# Nanobody substitutions against a halobacterial DUF7344 protein

A phenylalanine on a helix near the N terminus is the landmark of this site, where it lies among leucines, an isoleucine and a few charged residues. The target is a DUF7344 domain-containing protein from Halobacteria, and the binder is a nanobody (VHH). Every structure and outcome here is computed, and none has been confirmed by experiment.

Target sequence: MGEETTADRLFDALTDVHRRRLLFALIDHNPQDVSELPDVPWTLSESEAVLTSKHHVHLPKLADYGLIEWERDEQIVTKGPRFDEIEPILQLLDDHRDELPVRMV

Starting nanobody: QVQLQESGGGLVQAGGSLRLSCAASGSDFYFIFSGWYRQAPGKLRELVAAIIFVDIISYADSVKGRFTISRDNAKNTVYLQMNSLKAEDTAVYYCNALVLDRTSFGDYWGQGTQVTVSS

Backbone model:
Amino acid sequence: MGEETTADRLFDALTDVHRRRLLFALIDHNPQDVSELPDVPWTLSESEAVLTSKHHVHLPKLADYGLIEWERDEQIVTKGPRFDEIEPILQLLDDHRDELPVRMV
Amino acid sequence: QVQLQESGGGLVQAGGSLRLSCAASGSDFYFIFSGWYRQAPGKLRELVAAIIFVDIISYADSVKGRFTISRDNAKNTVYLQMNSLKAEDTAVYYCNALVLDRTSFGDYWGQGTQVTVSS
């Protein structure tokens, strides 16, 4: 079984809409409050089970990849030590935001 | 390091069809964005169709229902099937891809292929 590459991790980070939204939000403003914000881009109006999945699945995955740092007691997310690896991708996509479907962001 | 090569352009009568191809050189990379742009003389370049990530597809309103974008990942090739062509579809069509490989992320463009629709 081969070793997971940086490209594999970055692409995986981008495959979920909720992970993409948080990463784009960090481009706009660092830090992000993830405690309970249903009307911010990170947290859409969705079922409680989906919102729980965000905190139990998505934040740990992004933190494991080094893309964010998650302060669990404060429920604050900041750019992680490897955020600079994904930032150029996000910036290029953000430059074309008007051409992209709403679902992507 | 990635190179994009378009093919399939040409002269076609209104109502006809063309299929554009964009072959990406290399292997072991991910497409973050694959798209077709077009530019007619004296006009700004516009996005015609795109595949974003694995499954998000977007079309310009002017081509919806007539054009279909697809990708064959085994061949690293992006296609644009253009049906029911109109004179206003006449333009140079450019392939664009944002590509992630083991060592880099890049924004790549093809050289363009002319599509001319005669009325």
């Amino acid at each position: 079984m081969g070793e997971e590459t940086t490209a594999d991790r970055l692409f995986d980070a981008l495959t979920d809409v909720h992970r993409r939204r948080l990463l784009f939000a960090l481009i706009d403003h660092n830090p992000q409050d993830v405690s309970e914000l249903p009307d911010v881009p990170w947290t859409l109006s969705e079922s409680e089970a989906v919102l729980t999945s965000k905190h139990h699945v998505h934040l740990p995955k992004l933190a494991d990849y080094g893309l964010i740092e998650w302060e669990r007691d404060e429920q604050i997310v900041t750019k992680g030590p490897r955020f600079d690896e994904i930032e150029p991708i996000l910036q290029l996509l953000d430059d074309h935001r008007d051409e992209l479907p709403v679902r992507m962001v | 390091q990635v190179q994009l090569q378009e093919s399939g352009g040409g002269l076609v009568q209104a109502g006809g069809s063309l299929r554009l191809s964009c072959a990406a050189s290399g292997s072991d990379f991910y497409f973050i964005f694959s798209g077709w742009y077009r530019q007619a003389p004296g006009k700004l370049r516009e996005l015609v169709a795109a595949i974003i990530f694995v499954d998000i597809i977007s079309y310009a309103d002017s081509v919806k229902g007539r054009f279909t974008i697809s990708r064959d990942n085994a061949k690293n090739t992006v296609y644009l099937q253009m049906n029911s062509l109109k004179a206003e579809d006449t333009a140079v069509y450019y392939c664009n891809a944002l590509v992630l490989d083991r060592t880099s992320f890049g924004d790549y463009w093809g050289q363009g292929t002319q599509v001319t629709v005669s009325s």

Numbering is sequential along each chain and follows no antibody scheme. In the starting model, the target's Phe11 meets binder Tyr30 and Ile32 from CDR1 and Val54 from CDR2. CDR2 also reaches target Leu14, Arg20 and Met104, while CDR3 covers target Ala7, Pro88, Ile89 and Leu92. Each trial modifies the best design so far, called the reference, and is compared with it.

## Trial 1: isoleucine 56 to glycine

The variant with isoleucine 56 changed to glycine is predicted to bind the target worse. In CDR2, Ile56 rests against target Met104, whereas glycine only grazes target Thr15. The binder shifts, its Ile32 leaving target Phe11 and its Leu100 leaving target Ile89. Removing the side chain may cost both hydrophobic contact and loop rigidity. The starting design remains the reference.

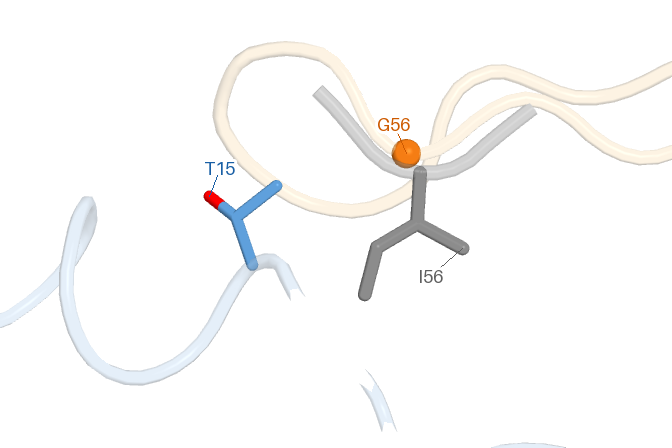
Isoleucine 56 (gray) to glycine (orange) near target Thr15 (blue), with the old binder laid onto the new pose. These views use one predicted model apiece and draw its polar contacts as dashes; some don't hold up in repeat predictions, and the text doesn't count them.

## Trial 2: tyrosine 30 to valine

Against the reference, tyrosine 30 to valine is predicted to make a much poorer binder. Tyr30 lies against target Ala7, Asp8 and Phe11 and hydrogen bonds to Asp8. With valine, the nanobody has no reliable placement on the target. A short side chain with neither ring nor hydroxyl presumably cannot hold this helix, and the substitution is dropped.

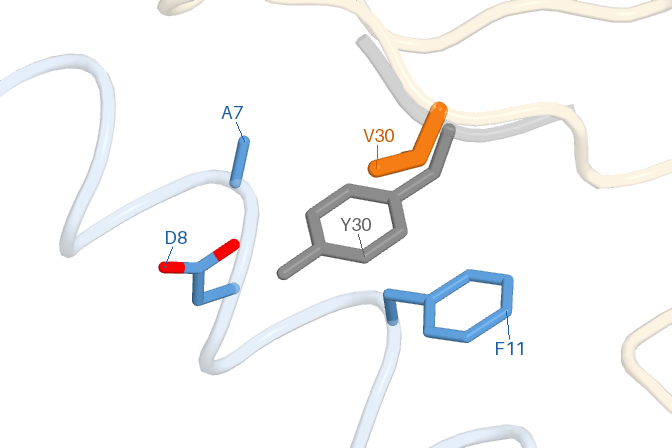
Tyrosine 30 to valine, with target Ala7, Asp8 and Phe11.

## Trial 3: leucine 98 to asparagine and aspartate 101 to threonine

With leucine 98 to asparagine and aspartate 101 to threonine, predicted affinity rises. Both CDR3 positions keep their partners: residue 98 sits against target Leu92, and residue 101 just brushes target Ala7. Binder Tyr37, in the framework, loses its hydrogen bond to target Glu99. These contacts do not explain the gain, and neither substitution can be credited alone. Both are carried forward in the new reference.

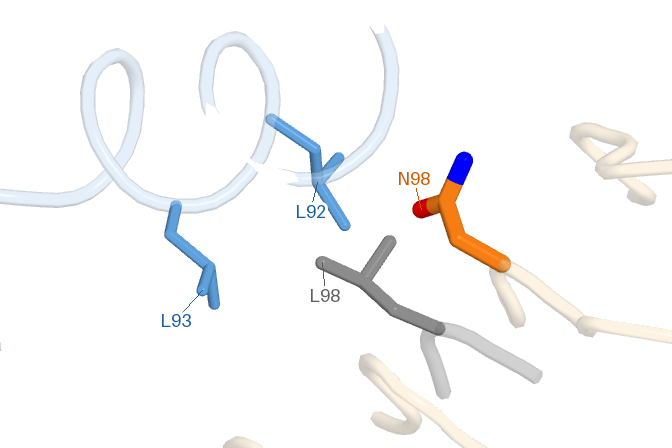
Leucine 98 to asparagine, with target Leu92 and Leu93.

## Trial 4: phenylalanine 33 to isoleucine

The phenylalanine 33 to isoleucine variant is predicted to bind the target less well. Phe33, in CDR1, leans on target His96, while isoleucine contacts target Leu92 and Leu93 instead. Although leucines are suitable neighbours for isoleucine, the result suggests that a phenyl ring against the histidine is worth more. Phe33 stays.

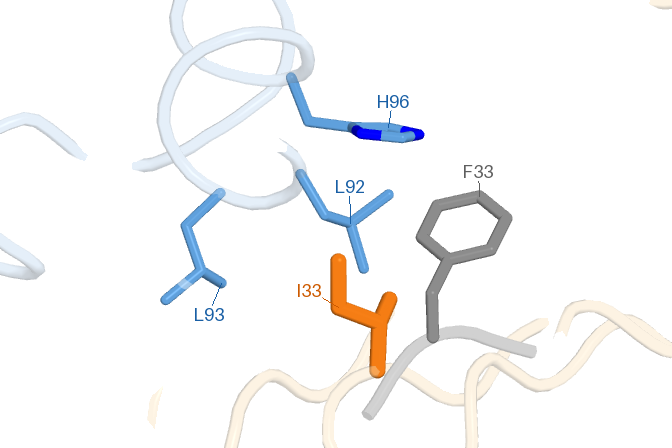
Phenylalanine 33 to isoleucine, with target Leu92, Leu93 and His96.

## Trial 5: tyrosine 30 to leucine and leucine 100 to phenylalanine

Tyrosine 30 to leucine together with leucine 100 to phenylalanine is predicted to give a far poorer binder. In the reference, binder Tyr30 hydrogen bonds to target Asp8, and binder Leu100 in CDR3 fits against target Ala7, Leu10 and Ile89. The variant has no dependable bound model. Leucine cannot make that hydrogen bond, and phenylalanine may crowd the helices, but the two effects cannot be separated. Neither substitution is kept.

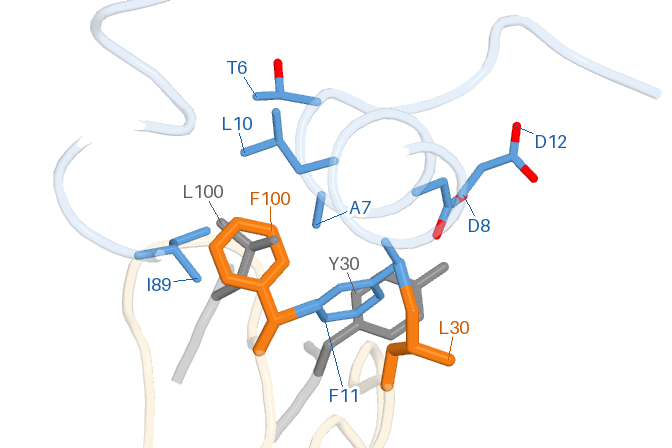
Tyrosine 30 to leucine and leucine 100 to phenylalanine, with target residues including Ala7, Asp8, Leu10, Phe11 and Ile89.

## Trial 6: phenylalanine 33 to histidine and phenylalanine 105 to isoleucine

With phenylalanine 33 to histidine and phenylalanine 105 to isoleucine, modelled affinity falls. His33 keeps the contact with target His96 and adds a hydrogen bond to target Glu99. In CDR3, Ile105 meets target Pro88, Ile89 and Leu92, just as phenylalanine does.

Further hydrogen bonds join binder Tyr37 to target Glu99, binder Ser58 to that glutamate's backbone, and binder Asn98 to target His96, while binder Leu100 loses target Leu10. The new bonds may fail to repay the cost of taking polar groups out of water and giving up two phenyl rings. The pair is set aside.

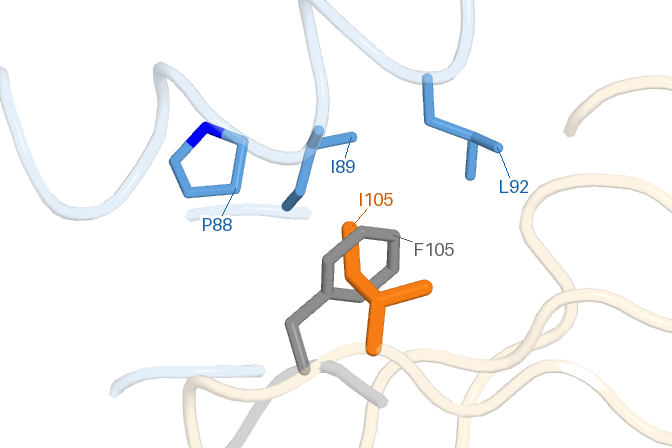
Phenylalanine 105 to isoleucine, with target Pro88, Ile89 and Leu92.

## Trial 7: tyrosine 30 to tryptophan

The tyrosine 30 to tryptophan variant is expected to bind far worse. Tyrosine's contacts with target Ala7, Asp8 and Phe11 give way to an uncertain pose, so an aromatic ring alone seems insufficient. Since the smaller valine also fares badly, the position probably depends on tyrosine's particular shape and its hydrogen bond to Asp8. Tyr30 is retained.

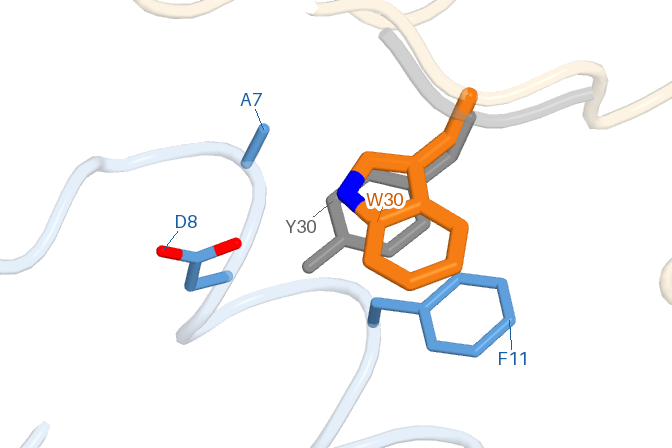
Tyrosine 30 to tryptophan, with target Ala7, Asp8 and Phe11.

## Trial 8: serine 58 to arginine

Relative to the reference, serine 58 to arginine is expected to make a poorer binder. Ser58, in CDR2, touches target Glu99. Arginine keeps that contact and adds a salt bridge, and binder Ile52 gains contact with target His96. The contacts alone do not account for the loss, though an exposed salt bridge often gains too little to pay for immobilizing a long side chain. Serine stays.

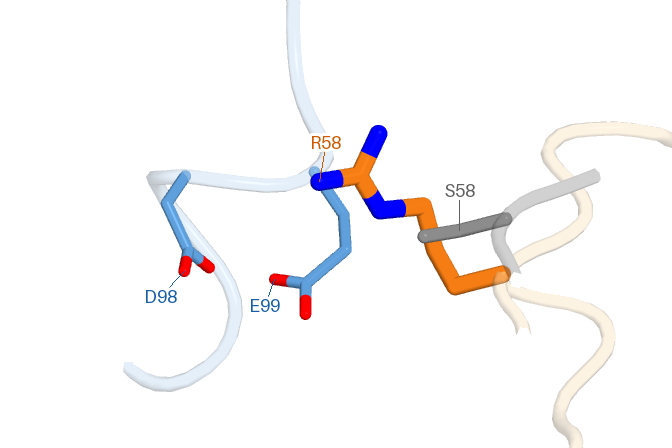
Serine 58 to arginine, with target Asp98 and Glu99.

## Trial 9: isoleucine 56 to methionine

With isoleucine 56 to methionine, predicted affinity stays about where it is. In the current reference, Ile56 contacts target Leu100, Pro101 and Met104, and methionine keeps the latter two. Set beside the glycine result, this suggests that hydrophobic bulk matters more here than exact shape. The reference is unchanged.

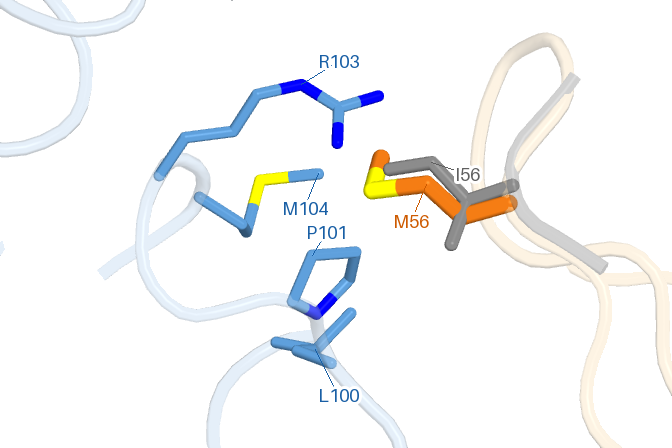
Isoleucine 56 to methionine, with target Leu100, Pro101, Arg103 and Met104.

## Trial 10: phenylalanine 53 to tyrosine

The phenylalanine 53 to tyrosine variant is predicted to bind much worse. Phe53, in CDR2, nestles among target Phe11, Leu14, Thr15 and Met104, but the variant cannot be placed with confidence. The only addition is a hydroxyl, which may find neither room nor a good partner in these largely nonpolar surroundings. It is not carried forward.

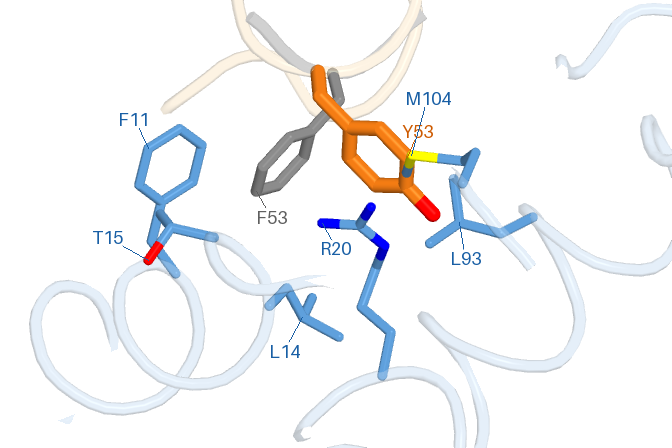
Phenylalanine 53 to tyrosine, laid onto the earlier pose, with target Phe11, Leu14, Thr15, Arg20, Leu93 and Met104.

## Trial 11: serine 58 to glutamine and leucine 100 to isoleucine

Serine 58 to glutamine with leucine 100 to isoleucine is predicted to leave a far weaker binder. Residue 58 loses target Glu99 and finds no consistent partner, while binder residue 100 moves from target Ala7, Leu10 and Ile89 to Leu92 and Leu93.

The whole nanobody shifts. Its Ile32 leaves target Phe11 and Ile89, and its Phe33 trades target His96 for Pro101. Binder Val54 and Asn98 pick up target Thr15 and Leu100, respectively. The new contacts apparently do not make up for the old, and either substitution could be responsible. Both are dropped.

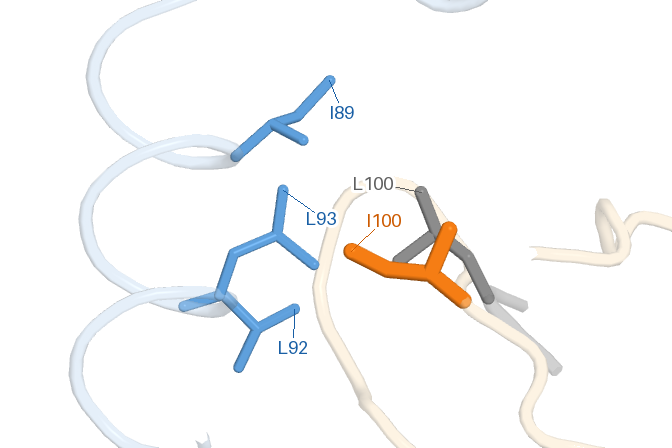
Leucine 100 to isoleucine, with target Ile89, Leu92 and Leu93 and the old binder laid onto the new pose.

## Trial 12: isoleucine 52 to leucine

With isoleucine 52 to leucine, computed affinity is essentially unchanged. This CDR2 residue keeps target Leu100 and exchanges target Glu99 for Leu93. Binder Ser58 gains a hydrogen bond to the Glu99 backbone, while binder Phe53 loses target Met104. The gains and losses plausibly cancel, and the reference keeps Ile52.

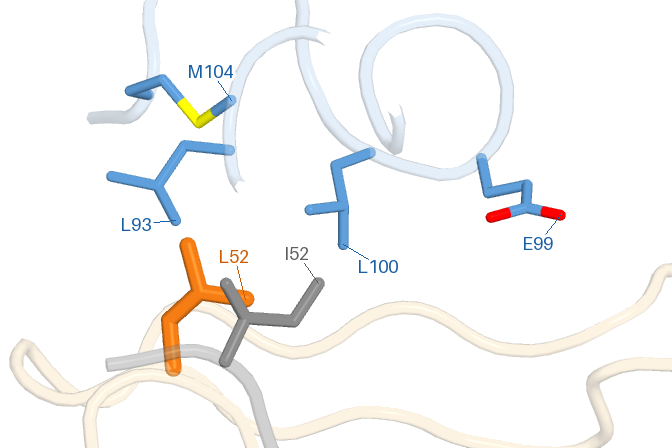
Isoleucine 52 to leucine, with target Leu93, Glu99, Leu100 and Met104.

## Trial 13: tyrosine 30 to threonine and threonine 101 to histidine

The variant combining tyrosine 30 to threonine with threonine 101 to histidine is expected to bind far worse. No trustworthy pose emerges. In the reference, Thr101 only skims target Ala7, whereas Tyr30 engages target Ala7, Asp8 and Phe11. The earlier single substitutions make loss of the tyrosine the likelier cause, though histidine may contribute. Neither is kept.

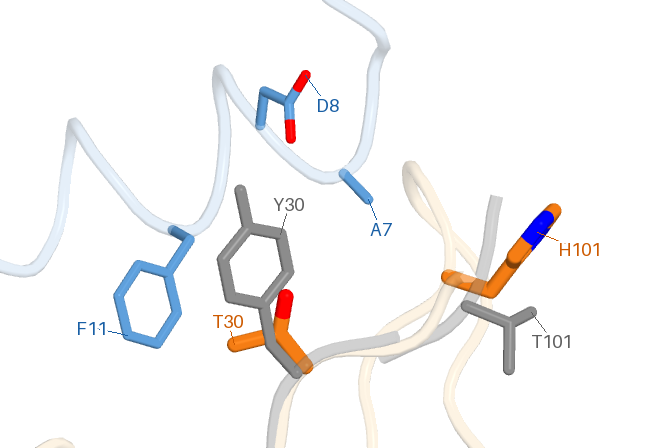
Tyrosine 30 to threonine and threonine 101 to histidine, laid onto the earlier pose, with target Ala7, Asp8 and Phe11.

## Trial 14: phenylalanine 53 to tryptophan and leucine 100 to arginine

Against the reference, phenylalanine 53 to tryptophan plus leucine 100 to arginine is predicted to give a much poorer binder. Its position on the target is unresolved. Tryptophan adds bulk where Phe53 meets target Phe11 and Leu14, and arginine brings a charge where leucine meets the nonpolar target Ala7, Leu10 and Ile89. Either could disrupt the interface, and the reference stands.

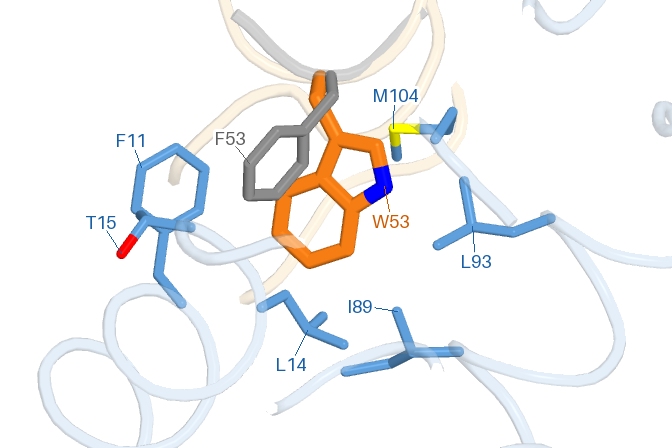
Phenylalanine 53 to tryptophan, laid onto the earlier pose, with target Phe11, Leu14, Thr15, Ile89, Leu93 and Met104.

## Trial 15: phenylalanine 53 to leucine

With phenylalanine 53 to leucine, predicted affinity rises. Where the ring contacts target Phe11, Leu14, Thr15 and Met104, leucine settles against target Leu14 and Arg20. Elsewhere, binder Leu100 loses target Leu10. A smaller nonpolar side chain may fit with less strain, which would agree with the results for both variants carrying larger rings. This design becomes the reference.

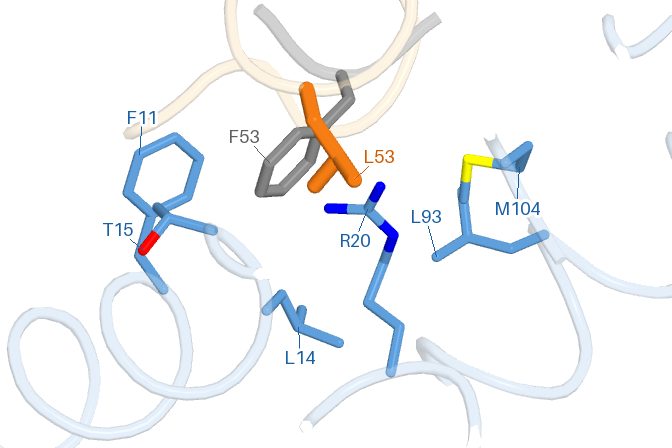
Phenylalanine 53 to leucine, with target Phe11, Leu14, Thr15, Arg20, Leu93 and Met104.

## Trial 16: isoleucine 56 to leucine

The isoleucine 56 to leucine variant is expected to bind about as well as the reference. Leucine preserves the contacts with target Pro101 and Met104 and also reaches Arg103. Like methionine, it seems to supply enough hydrophobic surface without offering an advantage. Ile56 stays.

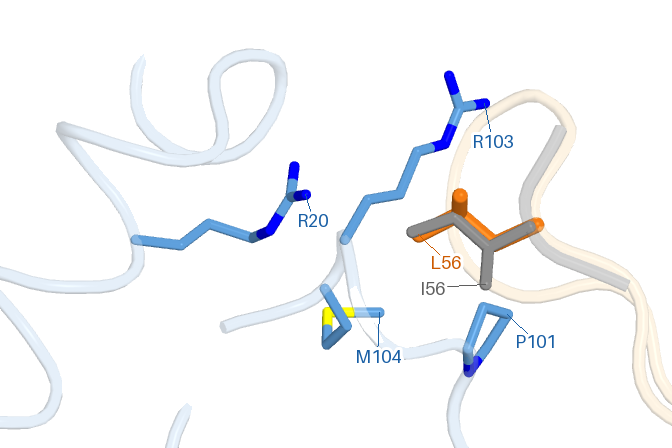
Isoleucine 56 to leucine, with target Arg20, Pro101, Arg103 and Met104.

## Trial 17: aspartate 55 to asparagine

Aspartate 55 to asparagine is predicted to leave a far poorer binder than the reference. Asp55, in CDR2, has no persistent contact with the target, yet the variant lacks a reliable pose, so direct contacts offer no explanation. The negative charge might support the loop's shape or attract target Arg103 from a distance. Aspartate is retained.

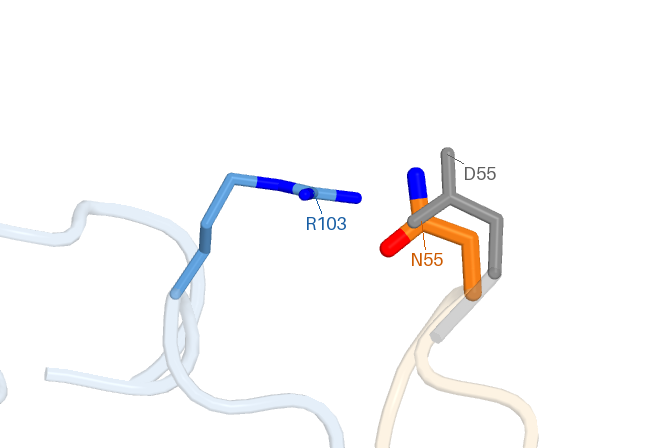
Aspartate 55 to asparagine, with target Arg103.

## Trial 18: isoleucine 32 to phenylalanine and leucine 53 to phenylalanine

With isoleucine 32 to phenylalanine and leucine 53 to phenylalanine, expected affinity falls sharply. In the reference, Ile32 sits among target Phe11, Ile89 and Leu93, and Leu53 against target Leu14 and Arg20. The variant yields no convincing complex. Earlier designs dock with Phe53, so crowding at position 32, alone or together with the restored ring, is a reasonable inference. Neither substitution is adopted.

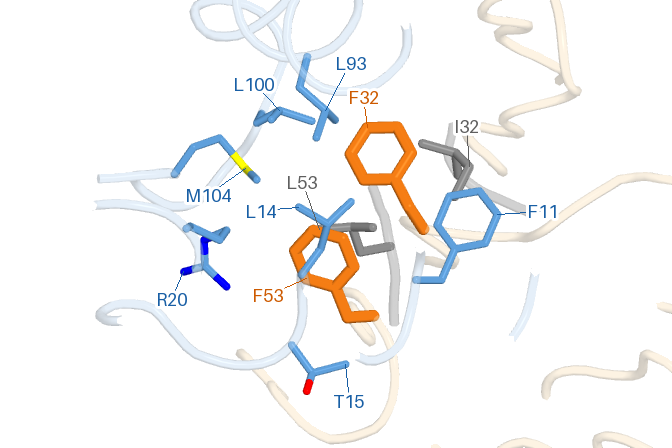
Isoleucine 32 and leucine 53 each to phenylalanine, with target residues including Phe11, Leu14, Arg20 and Leu93.

## The resulting design: Leu53, Asn98 and Thr101

The best design comes from trial 15 and carries phenylalanine 53 to leucine, leucine 98 to asparagine and aspartate 101 to threonine. It is predicted to bind far better than the starting nanobody, although confidence in its modelled interface is only moderate.

Final sequence: QVQLQESGGGLVQAGGSLRLSCAASGSDFYFIFSGWYRQAPGKLRELVAAIILVDIISYADSVKGRFTISRDNAKNTVYLQMNSLKAEDTAVYYCNANVLTRTSFGDYWGQGTQVTVSS

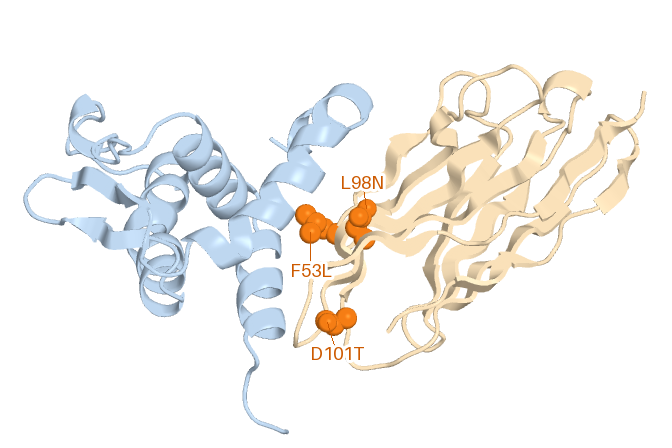
The whole final complex, with the target pale blue, the binder pale orange and the side chains that differ from the start as orange spheres.

## What this target wants from a binder

The predictions favor a closely fitted, mostly hydrophobic surface around target Phe11. They favor tyrosine at binder position 30, where it contacts that ring and hydrogen bonds to target Asp8, and every variant lacking it fares far worse. At binder position 53 they prefer leucine to an aromatic ring beside target Leu14 and Arg20, and at position 33 they prefer phenylalanine against target His96.

Binder Ile32, Leu100 and Phe105 cover the nonpolar helical surface around target Ile89 and appear worth keeping, although each is changed only alongside another substitution. Likewise, binder Asn98 and Thr101 are supported only as a pair. There is more freedom at binder position 56, where isoleucine, leucine or methionine can cover target Pro101 and Met104, and at position 52, which accepts isoleucine or leucine.

The predictions disfavor enlarging binder residue 53, removing the side chain at 56 and replacing Asp55 with neutral asparagine, despite its lack of a steady contact. They also give no support to pursuing target Glu99, since no variant that adds a hydrogen bond or salt bridge to it improves on its reference.